The binder covers a mostly helical surface of its target, a PIN domain-containing protein from Thermoplasmatales, where leucines and isoleucines form a hydrophobic patch bordered by charged side chains.

The target sequence: MEKKYLIDGASLIKIFLIKPDSAIDFIENSCIIESCYSEIGDLISNRCSMEEAEDEKARITSLGDDLIDILKSVEIVPVLWDDFKTMLNIAIYKKLNFKEVSYLWAAKENKLILITDSQRISKAAVELDITAKTVEDI

The starting design, an 82-residue minibinder with three helices: SKEEKEDKIARKLMKQYLKAVEKEAEDKELSEDEELEIVLSAFFDLASNKALDPKKRKLVEKFIRRLLKELKKRLKKKKKKK

Structure prediction before any mutation:
């Protein structure tokens, strides 16, 4: 099936909290970029480091394992190294980091609707003629 | 059914908890990154949650894990087609 959305890691987690009844259908129609893995990994690692109880760490990692298994089945849209100079210019001009630009560029090149709660990314999306929506707008 | 009733309770608890977290972020005028961190921590807090009593925690965890299991199943089914 053709995918309609590009979802960032934060929004992927947030949709289960905000719209649990819609989350499955929505994620089924979504892509990620490769950096989404490190976003989720950092979240799991940071949450575990805040926890001292071993049984709570185990619960966190168990939930994290489920999320990782899902990410393995979600389509990955590539961010090509050939586009580096263009992406760097966008990052400098819009004052964004490369992760933020990678989401914008992947959405633009693949004509995907970007799902993000980041106002920094959303503002840049308007200027770049990229459709962006928040989790709440879905 | 009993499962449908438990799911309804879990959704209500998740919504109530998230609203409280987001209101706190607004009241404290947190940055975008700070608010995101609190919302994402709420996901793990709800799923493994010390802040809820143990019975409510189990209802929320059961609901979330069932959603993830169903999603895994549907994604596998689509991959098998092509």
């Amino acid at each position: 099936m053709e995918k309609k959305y590009l979802i960032d890691g934060a929004s992927l987690i947030k949709i289960f909290l905000i719209k649990p009844d819609s989350a499955i259908d929505f994620i089924e129609n979504s892509c990620i970029i490769e950096s989404c893995y490190s976003e989720i990994g950092d979240l799991i690692s940071n949450r575990c480091s805040m926890e001292e109880a071993e049984d709570e760490k185990a619960r966190i990692t168990s939930l994290g394992d489920d999320l990782i298994d899902i990410l393995k089945s979600v389509e990955i849209v590539p961010v090509l190294w050939d586009d580096f100079k263009t992406m760097l210019n966008i990052a400098i001009y819009k004052k964004l980091n490369f992760k933020e630009v990678s989401y914008l560029w992947a959405a633009k090149e693949n004509k995907l609707i970007l799902i993000t709660d980041s106002q920094r990314i959303s503002k840049a999306a308007v200027e770049l003629d990229i459709t962006a929506k928040t989790v709440e707008d879905i | 059914s009993k499962e449908e009733k438990e799911d309804k309770i879990a959704r209500k608890l998740m919504k109530q908890y998230l609203k409280a977290v987001e209101k706190e972020a607004e009241d404290k005028e947190l940055s975008e990154d700070e608010e995101l961190e609190i919302v994402l921590s709420a996901f793990f807090d709800l799923a493994s949650n010390k802040a809820l009593d143990p019975k409510k925690r189990k209802l929320v965890e059961k609901f979330i894990r069932r959603l993830l299991k169903e999603l895994k199943k549907r994604l596998k089914k689509k991959k098998k087609k092509k």

Every structure here is a computed model, and every outcome is a prediction rather than a measurement. Each mutant is built on and compared with the reference, the best design so far. Mutations always belong to the binder.

## L40Y/K50I/K72F/K78V

Binder L40 touches target A10 and L43. K50 and K72 form salt bridges with target E51 and D69, while K78 sits near the target's like-charged K3. Is replacing all four a gain or a loss?

A predicted loss, with no reliable placement on the target. Tyrosine may crowd the interface, and losing salt bridges may hurt, but neither effect is isolated.

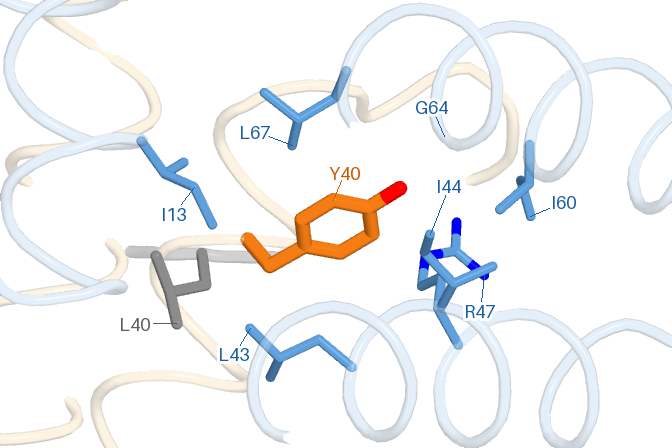
L40Y near target I13, L43 and L67, with the old side chain gray, the new one orange and target residues blue. These views use one predicted model apiece and draw its polar contacts as dashes; the text counts only contacts that most of the models share.

## F44E

In helix 2, F44 nestles among target L43, I44, R47, I60 and L63. Does glutamate improve binding?

No, the prediction is a regression, and the binding pose becomes uncertain. Burying a charge among hydrophobic side chains probably costs more than pairing with R47 could repay.

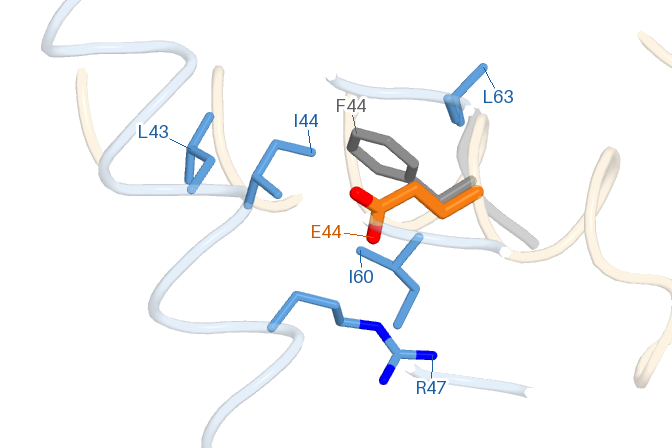
F44E among target L43, I44, R47, I60 and L63.

## K72W

K72, in helix 3, pairs with target D69. What is the outcome of putting tryptophan here?

No meaningful shift is predicted, so the reference stays. W72 rests against target D69 and I70, perhaps offsetting the lost salt bridge with nonpolar contact.

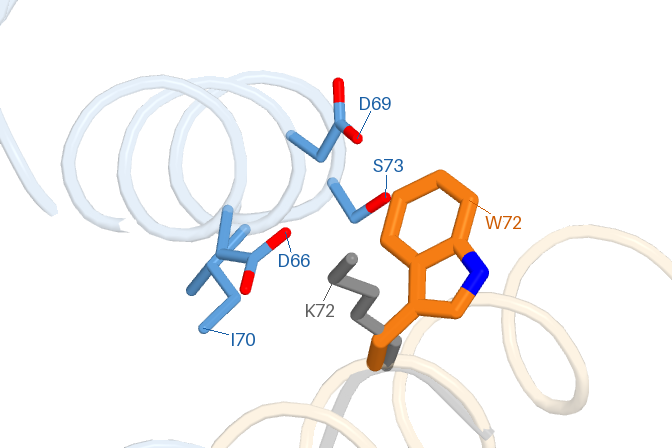
K72W beside target D69 and I70.

## R11H/F44L/K50Y/K72H

R11, K50 and K72 pair with target D21, E51 and D69, and F44 occupies the hydrophobic patch. Does binding get better or worse with these four mutations?

Most likely worse in the model, which finds no dependable arrangement. Giving up three positive charges together is a plausible cause, though leucine could contribute.

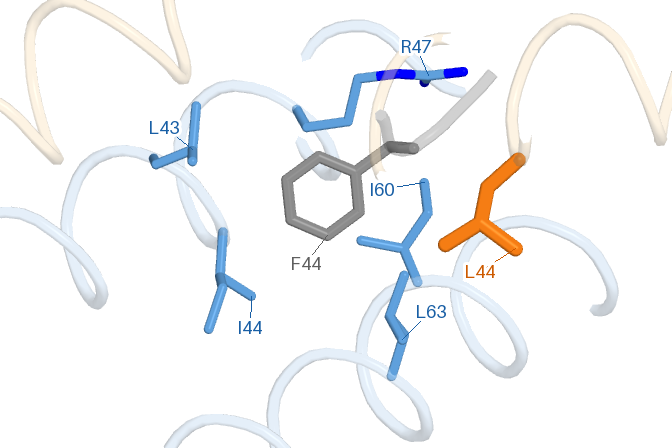
F44L, overlaid on the earlier design's pose, near target I44, I60 and L63.

## R74K

In helix 3, R74 touches target I24 and forms salt bridges with D25 and E28. Is lysine a gain or a loss?

A predicted gain, making this the reference. K74 keeps those neighbors but loses the E28 salt bridge, while distant binder E32 shifts from target Q119 toward E100. These contacts do not clearly explain the benefit.

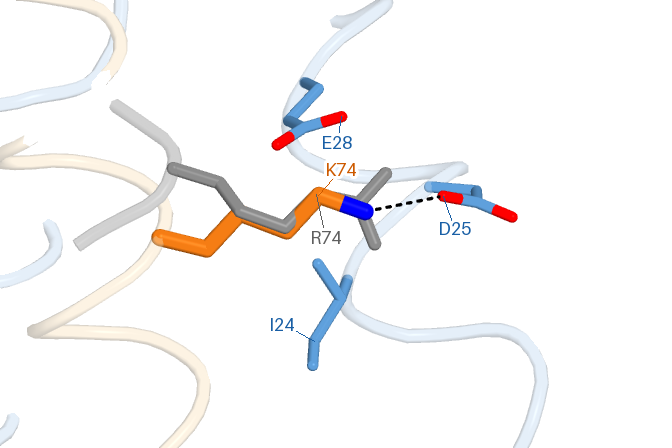
R74K beside target I24, D25 and E28.

## L18V/E26D/E35R/L68M

L18 touches target K14, L17 and I18, and L68 meets target F16, D66 and I70. E26 has no steady partner, and E35 grazes target A10 and D117. Is this combination an improvement?

No, predicted binding is neither better nor worse, and the reference stands. D26 and R35 hydrogen-bond to target Q119 and D117, M68 adds target L67, and V18 loses target K14. Gains and losses may cancel.

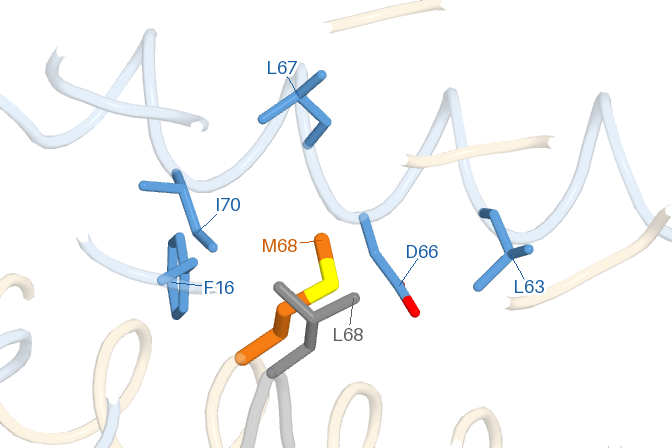
L68M among target F16, D66, L67 and I70.

## R11K

R11, in helix 1, lies against target P20 and pairs with D21. What does lysine do to binding?

It brings a predicted improvement and is carried forward. K11 keeps the same charge and partners, so the contacts leave the gain unexplained.

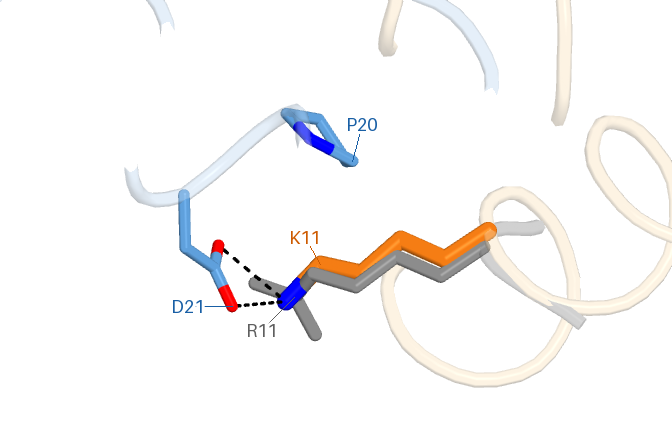
R11K beside target P20 and D21.

## L40Y/F43L/K72H/L75F

L40 and F43 together cover target I13, L17, L43 and L67. K72 pairs with target D66 and D69, and L75 touches target E28 and S73. Is this mutant better or worse?

Far worse in the prediction, with no trustworthy pose. This mutant and the first share L40Y and both fare poorly, hinting that tyrosine is too bulky or polar there, but neither tests it alone.

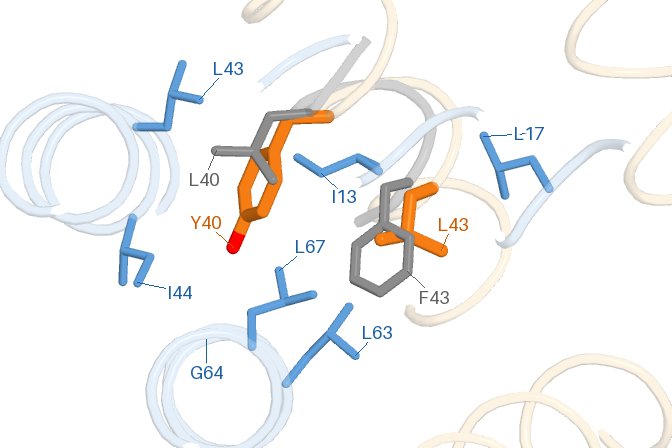
L40Y/F43L near target I13, L17, L43 and L67.

## S48T

S48, in the loop after helix 2, only brushes target R47, E56, R59, I60 and L63. Would you call threonine a gain or a loss?

A computed gain, and the new reference. T48 settles against target E56 and I60, and binder R65 gains a hydrogen bond to the backbone of target R59. The added methyl group probably fills a small gap.

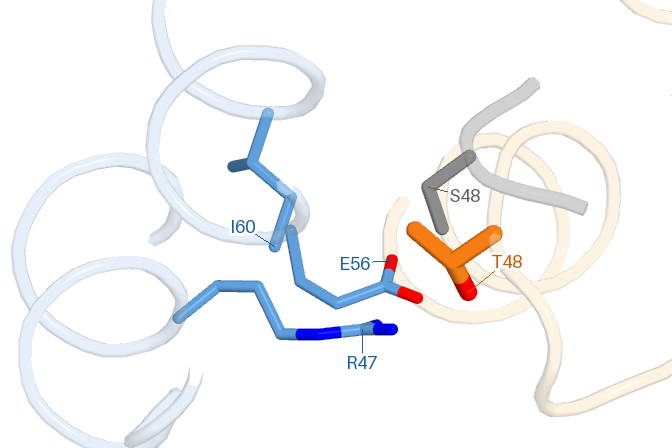
S48T beside target R47, E56 and I60.

## E29D/L30V/E35Y/L68K

Loop residue E29 touches target R120, which L30 skims. E35 meets target S118, and L68 lies against target F16, D66 and I70. Do these mutations improve binding?

No, a regression is predicted. D29 and K68 gain salt bridges to target R120 and D66, and Y35 hydrogen-bonds to target K14. However, K68 gives up F16 and I70, a hydrophobic loss that may outweigh those additions.

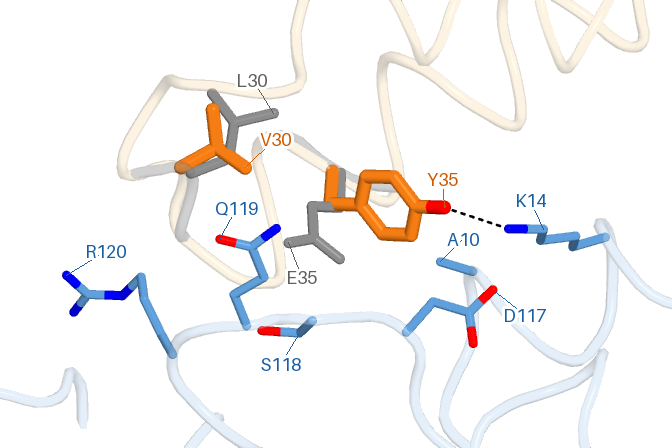
L30V/E35Y near target A10, K14, D117 and R120.

## F44I/R65D/E70A/L71V

F44 sits in the hydrophobic patch, and R65 hydrogen-bonds to target R59 and S62. E70 grazes target I24, while L71 touches target F16, I24, I27 and I70. What is the outcome of changing all four?

No meaningful predicted shift, so none is kept. Binder I44 retains most of its contacts, D65 loses the hydrogen bonds and approaches the target's like-charged D66, and V71 keeps target I24 and I70. Opposing effects could be hidden here.

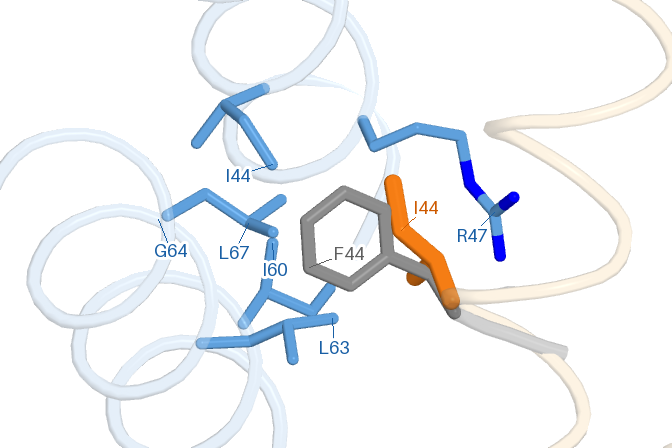
F44I among target I44, R47, I60 and L63.

## F44I

F44 contacts target I44, R47, I60, L63 and G64. Is binding better or worse with isoleucine alone?

Most likely neither, according to the model, and F44 stays. Isoleucine still reaches target I44, R47 and L63, suggesting that hydrophobic character matters more here than an aromatic ring.

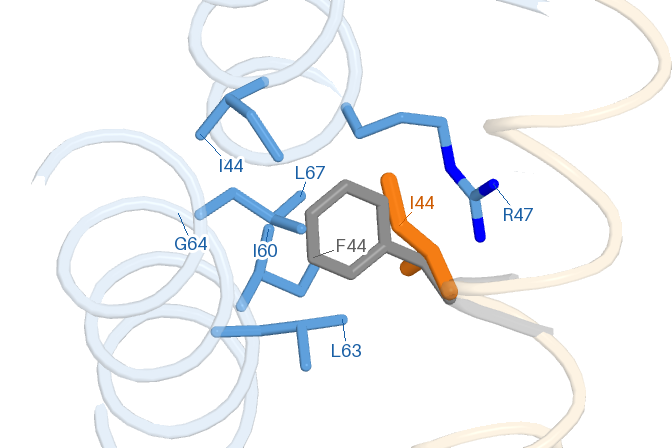
F44I alone, near target I44, R47, L63 and G64.

## K50N

Loop residue K50 forms a salt bridge with target E51. Is asparagine a gain or a loss?

A large predicted loss. N50 hydrogen-bonds to E51 instead, and binder helix 1 loses contacts with target K14 and I18. The missing charge attraction probably matters, though a wider shift may share the blame.

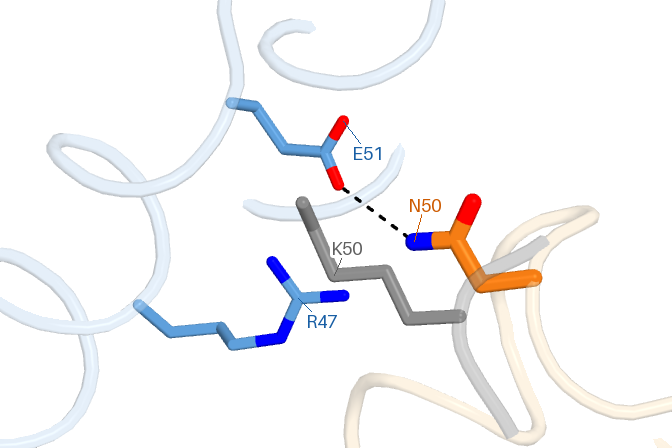
K50N near target R47 and E51.

## L68F

In helix 3, L68 rests on target F16, D66 and I70. Does phenylalanine represent an improvement?

No, predicted binding regresses sharply. F68 adds target L63 and L67, but binder K15, L18 and E29 lose contacts elsewhere. The rigid ring may nudge the binder out of position, whereas flexible methionine seems tolerated in an earlier combination.

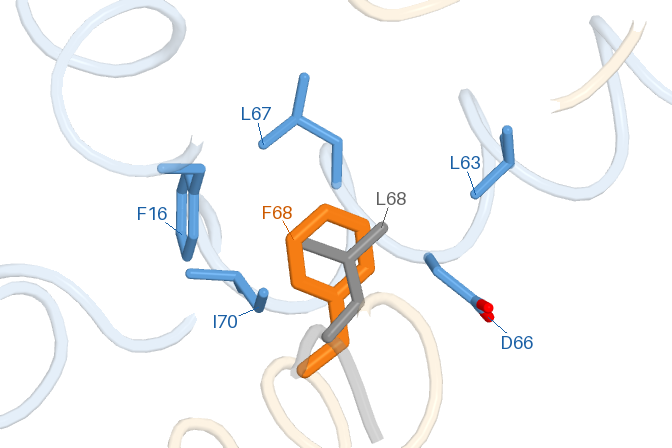
L68F among target F16, L63, D66, L67 and I70.

## D33E/V39A/K55E/L71V

D33 pairs with target K99, V39 touches target I13 and K14, and K55 has no steady partner. L71 meets target F16, I24, I27 and I70. What happens to binding with this set?

A predicted improvement, and all four enter the reference. E33 keeps the salt bridge despite nearing target E39, A39 adds target A10, and E55 remains unengaged. V71 releases target F16 and I27, with binder L75 picking up I27. Smaller side chains may let the helices settle, but no mutation can take individual credit.

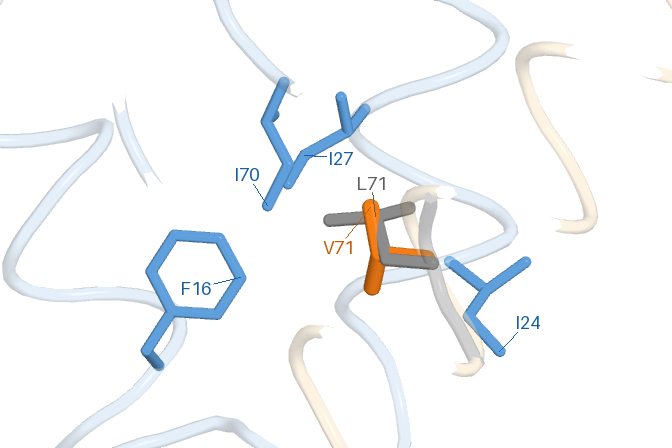
L71V near target F16, I24, I27 and I70.

## L67W

Binder L67, in helix 3, touches target F16 and P20. Would you expect binding to get worse or better with tryptophan?

Worse, the model suggests. W67 keeps both neighbors and hydrogen-bonds to the P20 backbone, but binder L68 loses target F16, possibly displaced by the larger ring.

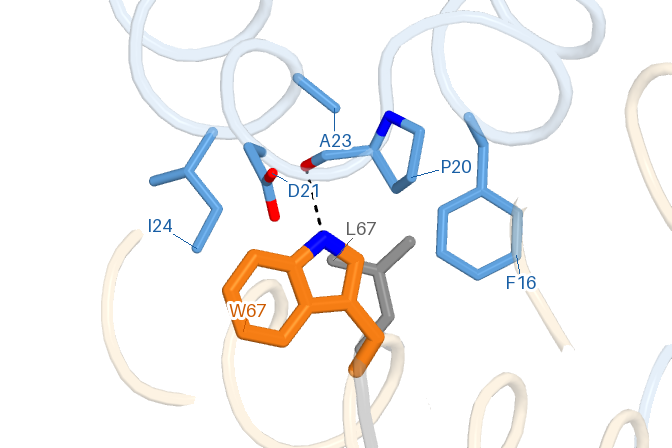
L67W beside target F16, P20 and I24.

## D45E

D45, in helix 2, forms a salt bridge with target R47. Is the longer glutamate a gain or a loss?

A predicted loss. The bridge survives, but binder S41, F43 and F44 lose contacts with target R47, L63 and G64, respectively. The extra length may disturb how the helix sits.

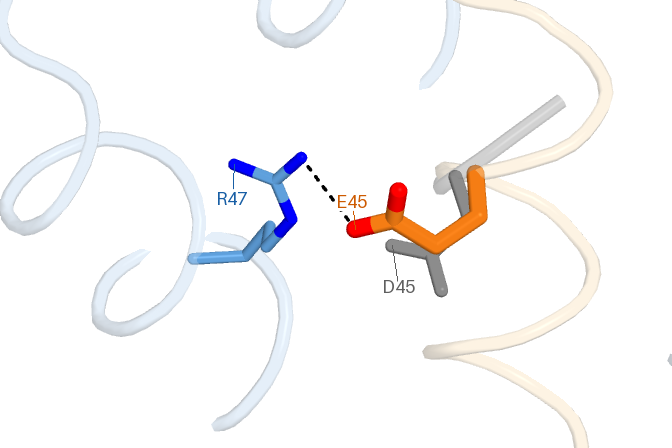
D45E beside target R47.

## What this target wants

The best design carries R11K/D33E/V39A/S48T/K55E/L71V/R74K. It is predicted to bind far better than the start, with a confidently modeled interface.

Its sequence: SKEEKEDKIAKKLMKQYLKAVEKEAEDKELSEEEELEIALSAFFDLATNKALDPEKRKLVEKFIRRLLKEVKKKLKKKKKKK

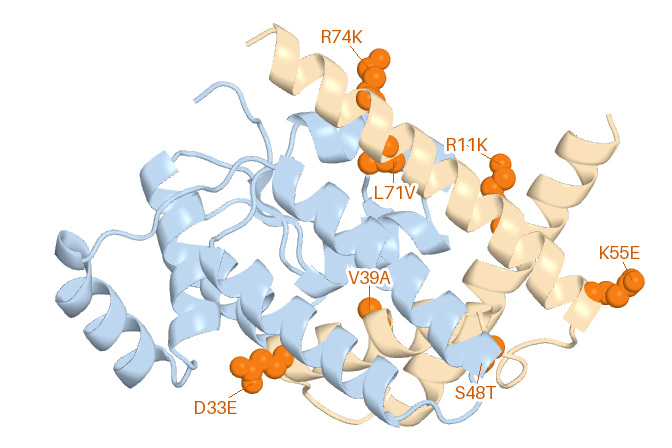
The final complex, with the target pale blue, the binder pale orange and side chains that differ from the start as orange spheres.

The predictions favor a hydrophobic center built from binder L36, L40, F43 and F44 in helix 2 and L67, L68, V71 and L75 in helix 3. Position 44 accepts phenylalanine or isoleucine, 67 and 68 suit leucine, and threonine improves on serine at 48. Small residues at 39 and 71 are supported only in combination.

Around that center, the models favor complementary charges: lysine at 11 and 74 near acidic target residues, and aspartate at 45 facing target R47. Lysine at 50 also looks worth keeping, although its salt bridge is not evident in the final model.

The predictions argue against a negative charge at 44, aromatic bulk at 67 or 68 and, less certainly, tyrosine at 40 or lysine at 68. On this surface, they tend to favor modest adjustments of fit over larger side chains that add local contacts at their neighbors' expense.